# Fitting a minibinder to an E. coli oxidoreductase

How does a small helical protein grip a surface that mixes oily side chains with charged arginines? Hydrophobic groups favor burial, while charges and polar atoms need partners to replace the water they lose. That is the problem posed by this site on NAD(P)H oxidoreductase from Escherichia coli.

Target sequence: MQSERIYLVWAHPRHDSLTAHIADAIHQRAMERKIQVTELDLYRRNFNPVMTSEDEPDWKNMDKRYSPEVHQLYSELLEHDTLVVVFPLWWYSFPAMLKGYIDRVLMNPLMILVKIIKLRWIHILS

Starting binder, 88 residues: GPYSEAETAALGREFMREAAGFRSFEDVLRAMERAAEISERDPEVAMQLVSLIAHGADDLLPPLSDEEMRRLAPARNRVIDRFGDSLQ

Here is the predicted structure of the unmutated complex.
Amino acid sequence: MQSERIYLVWAHPRHDSLTAHIADAIHQRAMERKIQVTELDLYRRNFNPVMTSEDEPDWKNMDKRYSPEVHQLYSELLEHDTLVVVFPLWWYSFPAMLKGYIDRVLMNPLMILVKIIKLRWIHILS
Amino acid sequence: GPYSEAETAALGREFMREAAGFRSFEDVLRAMERAAEISERDPEVAMQLVSLIAHGADDLLPPLSDEEMRRLAPARNRVIDRFGDSLQ
């Protein structure tokens, strides 16, 4: 299936960084292809990367309520079929902000209902 | 993709070394143009090399001017477009 709705997650402390401009270019070029794009700018959104007991996955209780931030981000992601993630590679690892998103949102049991058909990480793993 | 894991790792090390030595926008442009050439064979690898280029530039150089962004755009957009084609 072709991508129709892209959730574009990116992470860089500075909005004038080349990383940020690459995310903007992806957004612009996708719009020219008539693809819907929603951006999640983790730094400007003031995303909280810290795991708490409220957000710890509970695979034995599928009715568990998670933090408002997790539910909001899950609801946004649910509307999309493609997840593109743009970030700098620091010390062969994810930036802390992005690692937090992975832990609190992407590894959450709520994701069992998400129909992402394409996931793209824009980085080099060493 | 058309590059093997070993070839991908070698490209990554090469671009990492180049990015660690960025001294001017011209270095960034040259690297991006090389990534654009790679994108014709392996757009996913090329997109990862673009991330490496961005990291090096963001770490070592001041923010790019509007003119520099305009000069970079053709190579950057070629990689993005090949990557977009690969998402079908």

Every structure and outcome here is a model's prediction, and nothing was measured. Each round makes one change to the binder and compares it with the best design so far.

## The arginine patch and the binder's flanks

Problem: What does serine in place of Asp81, on helix 4, do?

Solution: It is predicted to bind worse. Asp81 forms salt bridges with the target's Arg29 and Arg33, which neutral serine cannot do, and the model loses confidence in the binder's placement.

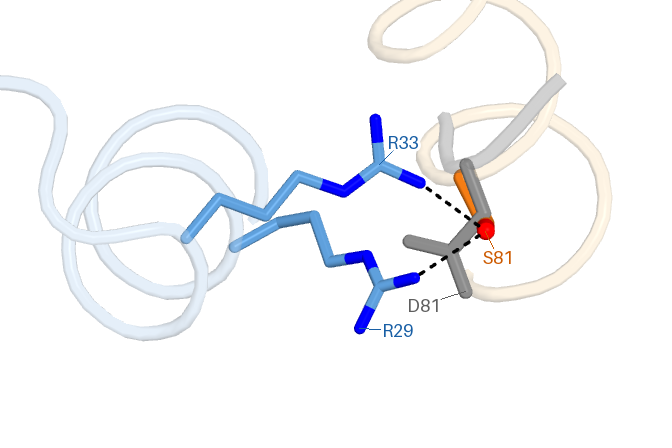
Serine in place of Asp81 near Arg29 and Arg33, with the old side chain gray, the new one orange and target residues blue. Throughout, dashed lines are the polar contacts of just the one model drawn; the text follows the consensus of the predictions, so the two can differ.

Problem: And glutamine in place of Asp81?

Solution: Computed binding drops sharply, again with an uncertain pose. Glutamine is longer and can hydrogen-bond, but that apparently cannot replace a negative charge.

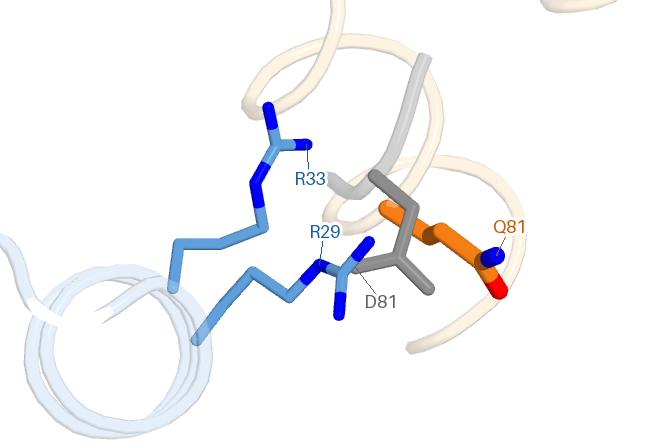
Glutamine in place of Asp81, with the target's Arg29 and Arg33.

Problem: How does methionine in place of Leu49, on helix 3, fare?

Solution: Predicted binding is essentially unchanged. Neither side chain touches the target consistently. Elsewhere, binder His55 trades the target's Pro88 for Leu89, and binder Met16 reaches the target's Tyr92, to no net benefit. Leucine stays.

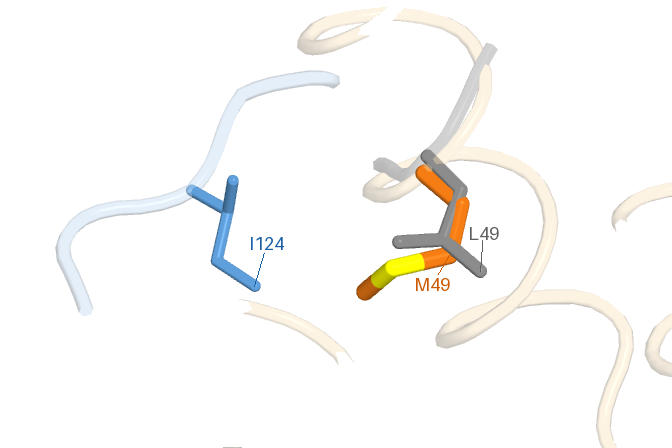
Methionine in place of Leu49, with the target's Ile124.

Problem: What about phenylalanine in place of Leu87, at the end of helix 4?

Solution: It scores about level. Leucine rests against the target's Lys118 and Arg120, with a backbone hydrogen bond to Lys118. The ring keeps Arg120 and swaps Lys118 for the target's Ser3, Ile6 and Val84, seemingly an even trade. Leucine remains.

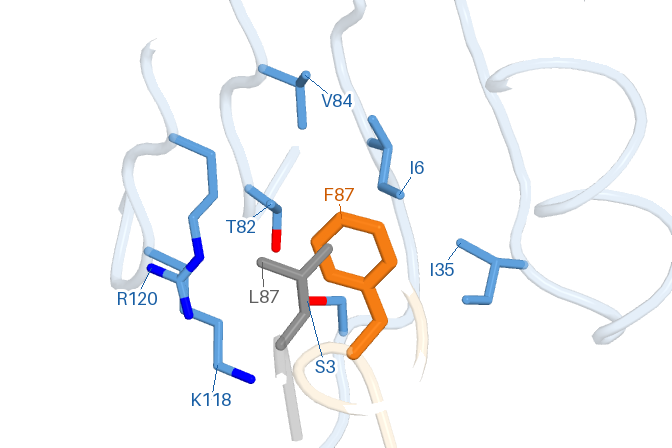
Phenylalanine in place of Leu87, with target residues including Ser3, Ile6, Val84 and Arg120.

Problem: What follows from proline in place of Asp81?

Solution: Predicted binding is greatly reduced, and no reliable pose emerges. Proline may distort the helix, but all three replacements remove the charge facing the target's arginines, the likeliest shared cause.

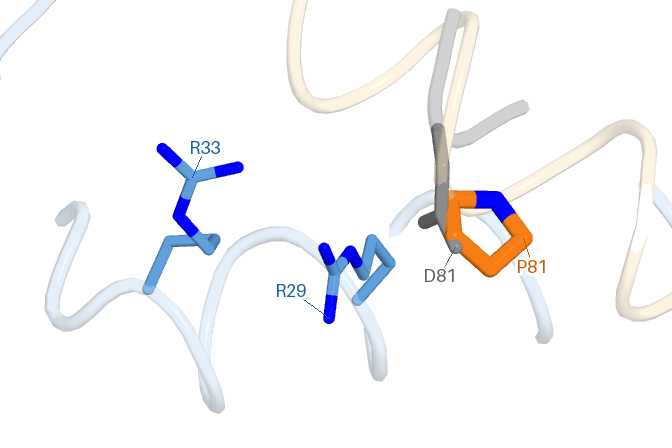
Proline in place of Asp81, with the target's Arg29 and Arg33.

## Around the target's strands

Problem: What comes of alanine in place of Ser51, on helix 3?

Solution: Computed binding goes up, and this becomes the best design so far. Serine hydrogen-bonds to the backbone of the target's Phe87 and Ile122. Alanine gives that up but still nestles against Ile122 and His123, while binder Gln48 gains a hydrogen bond to the backbone of the target's Trp121. Alanine favors helices and is easier to bury, which may outweigh the lost bonds.

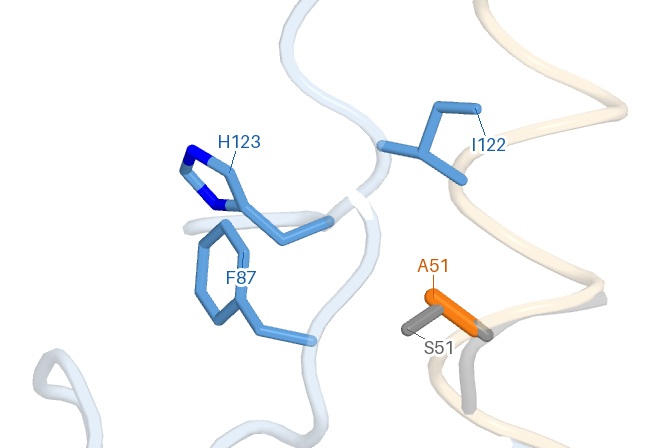
Alanine in place of Ser51, with the target's Phe87, Ile122 and His123.

Problem: One turn away, what does leucine in place of Met47 do?

Solution: The variant scores below the best design so far. Methionine lies against the target's Ile122, whereas leucine leaves the pose in doubt. A flexible, unbranched chain may fit here more easily.

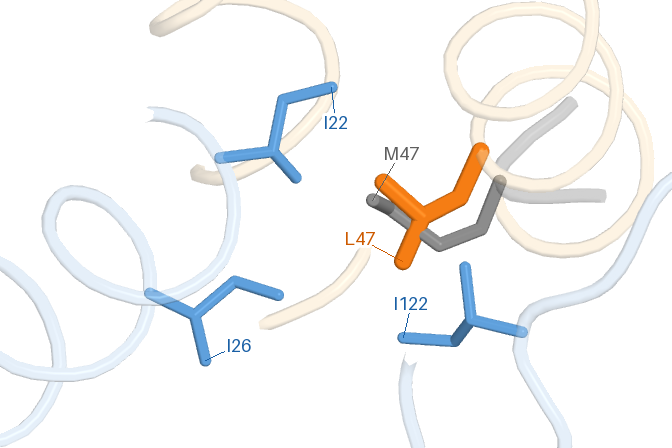
Leucine in place of Met47, with the target's Ile22, Ile26 and Ile122.

Problem: Does isoleucine in place of Val45, also on helix 3, matter?

Solution: Predicted binding hardly moves. Neither residue makes lasting contact with the target, so the extra carbon probably has nothing there to grip. Valine stays.

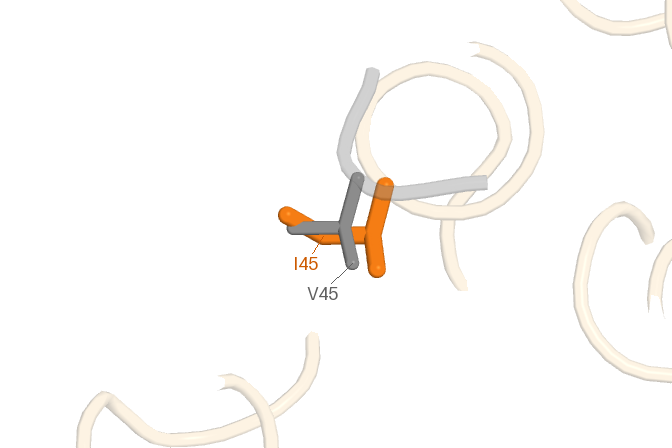
Isoleucine in place of Val45, with no target residue close enough to draw.

Problem: How does tyrosine in place of Leu87 compare?

Solution: Computed binding goes down. In the current design, leucine's backbone hydrogen-bonds to the target's Ser3 and Lys118. Tyrosine keeps the Lys118 bond and packs against Thr82 and Arg120, but loses Ser3, and binder Glu44 stops packing against Arg120. Since phenylalanine was tolerated earlier, the hydroxyl may be the awkward part.

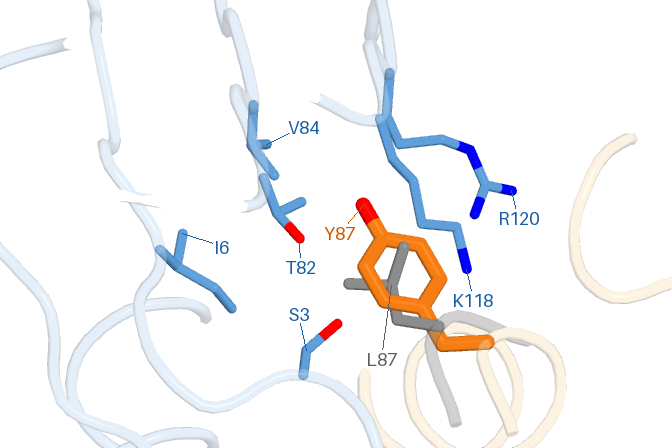
Tyrosine in place of Leu87, with target residues including Ser3, Thr82, Lys118 and Arg120.

## Along the target's helix

Problem: What happens with histidine in place of Met69, on helix 4?

Solution: It is predicted to bind better and is carried forward. Methionine leans on the target's Leu18 and His21. Histidine lets go of Leu18 but both packs against His21 and hydrogen-bonds to it, plausibly a closer match for that polar ring.

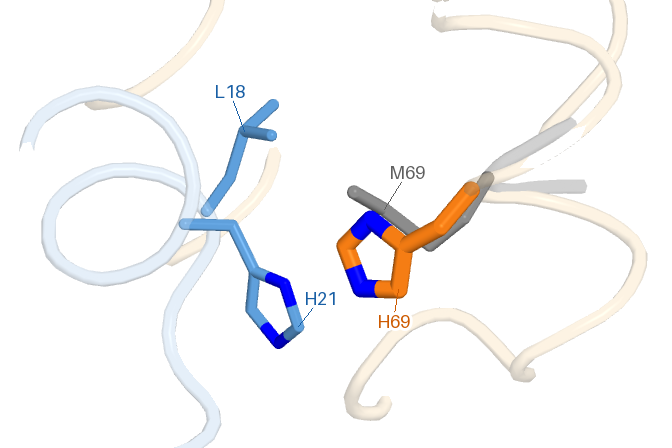
Histidine in place of Met69, with the target's Leu18 and His21.

Problem: What is the effect of valine in place of Ile80, further along helix 4?

Solution: Predicted binding is reduced. Both touch the target's Ala25, Ile26 and Arg29, so the contacts alone do not explain it. One carbon shorter, valine may fill the space less snugly.

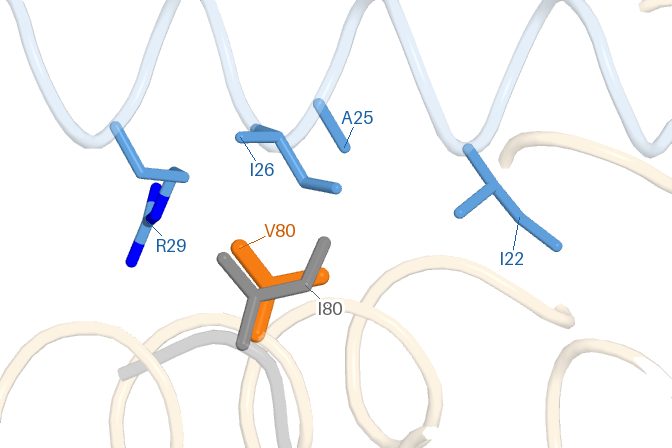
Valine in place of Ile80, with the target's Ile22, Ala25, Ile26 and Arg29.

Problem: How does arginine in place of Ile53, on helix 3, turn out?

Solution: It scores far below the best design so far, without a dependable pose. Isoleucine only grazes the target's Leu18, so lost contact explains little. A long, charged side chain might disrupt the binder's own packing.

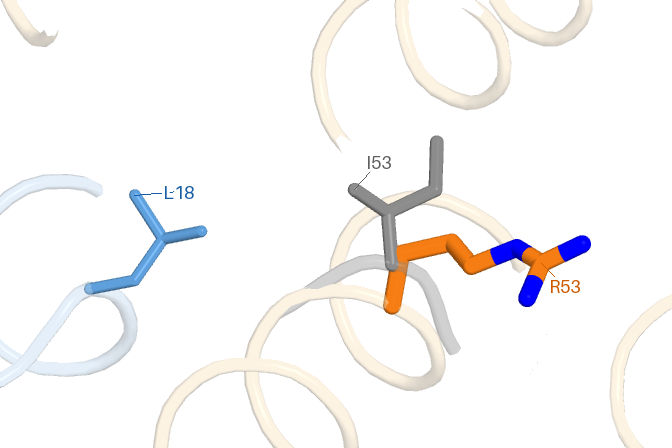
Arginine in place of Ile53, with the target's Leu18.

Problem: And methionine in place of Asp58, on the same helix?

Solution: Computed binding falls steeply, and the placement becomes uncertain. Aspartate forms a salt bridge with the target's Arg14 and hydrogen-bonds to Thr19 and to the backbone of Leu18 and Thr19. It appears to cap the start of the target's helix, where exposed amides need an acceptor, a role methionine fills poorly.

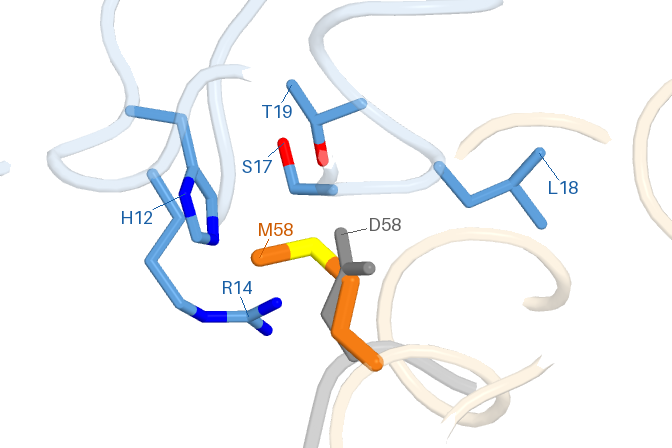
Methionine in place of Asp58, laid onto the earlier design's pose, with target residues including Arg14, Leu18 and Thr19.

## The two ends of helix 4

Problem: What does leucine in place of Gly84 do?

Solution: Predicted binding is greatly improved, and the change is kept. Glycine merely brushes the target's Arg33, while leucine packs against Arg29, Ala30 and Arg33. Binder Asp81 regains a salt bridge to Arg33, and binder Phe83 meets the target's Val84. Leucine probably fills a gap along the arginines' oily stems and steadies its own helix.

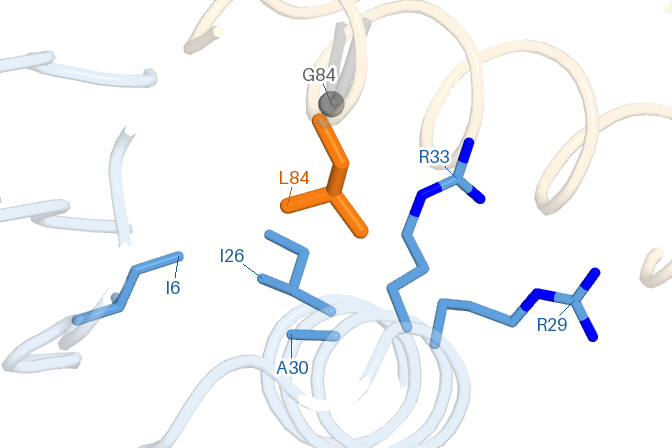
Leucine in place of Gly84, with target residues including Arg29, Ala30 and Arg33.

Problem: What about serine in place of His69?

Solution: This variant is predicted to bind worse. Serine scarcely reaches the target's His21, and the hydrogen bond disappears. Binder Gln48 and Leu64 also lose packing contacts. Polarity alone seems insufficient without reach.

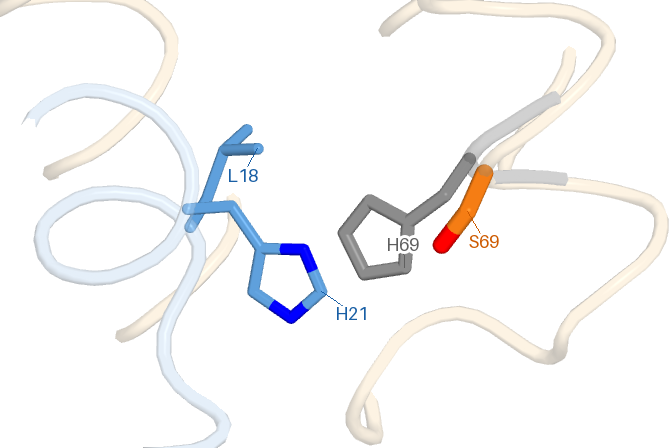
Serine in place of His69, with the target's Leu18 and His21.

Problem: How does tyrosine in place of Leu84 fare?

Solution: It scores below leucine, which stays. Tyrosine keeps leucine's partners, adds the target's Ile6 and Ile35, and hydrogen-bonds to the backbone of Ile26. However, binder Leu87 loses its bonds to the target's Ser3, and binder Glu44 its packing against Arg120. The larger ring may nudge its neighbors out of position.

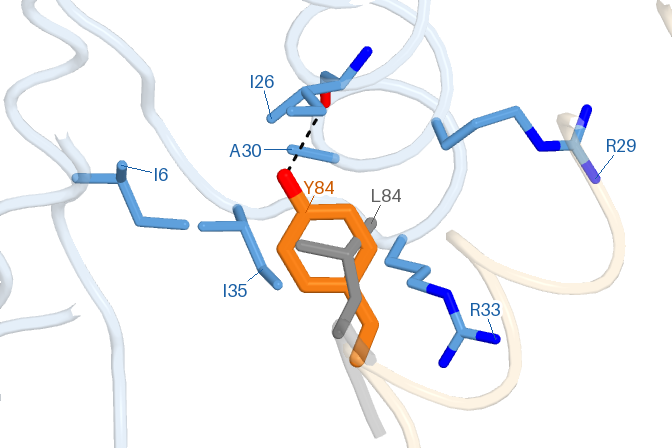
Tyrosine in place of Leu84, with target residues including Ile6, Ile26, Arg33 and Ile35.

## What this target wants

The best design overall carries Ala51, His69 and Leu84. It has a confidently modelled interface and is predicted to bind far better than the starting binder.

Final sequence: GPYSEAETAALGREFMREAAGFRSFEDVLRAMERAAEISERDPEVAMQLVALIAHGADDLLPPLSDEEHRRLAPARNRVIDRFLDSLQ

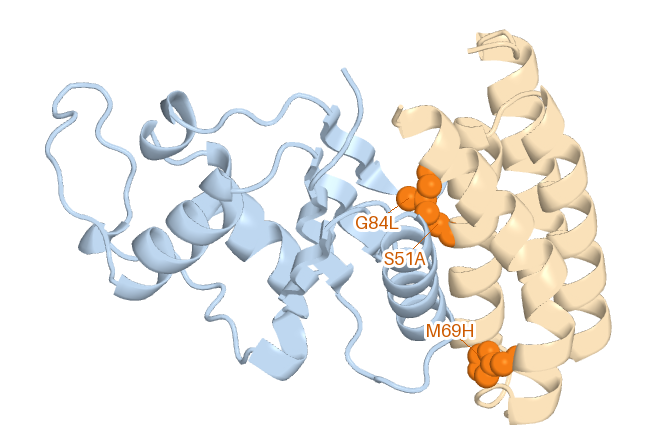
The final complex, with the target pale blue, the binder pale orange and the side chains that differ from the start as orange spheres.

The predictions favor two acidic anchors on the binder: Asp58 by the target's Arg14 and the start of its helix, and Asp81 facing its Arg29 and Arg33. They also favor well-sized hydrophobic side chains, with methionine at 47 and alanine at 51 against the target's Ile122, and isoleucine at 80 and leucine at 84 along its helix. At binder position 69, they prefer a histidine that can reach and hydrogen-bond to the target's His21.

The same predictions argue against neutralizing either anchor, putting arginine at binder position 53, shrinking 69 or 80, or placing tyrosine at 84 or 87, even when it brings new contacts. Conservative swaps at 45 and 49, which have no steady partner on the target, make little computed difference.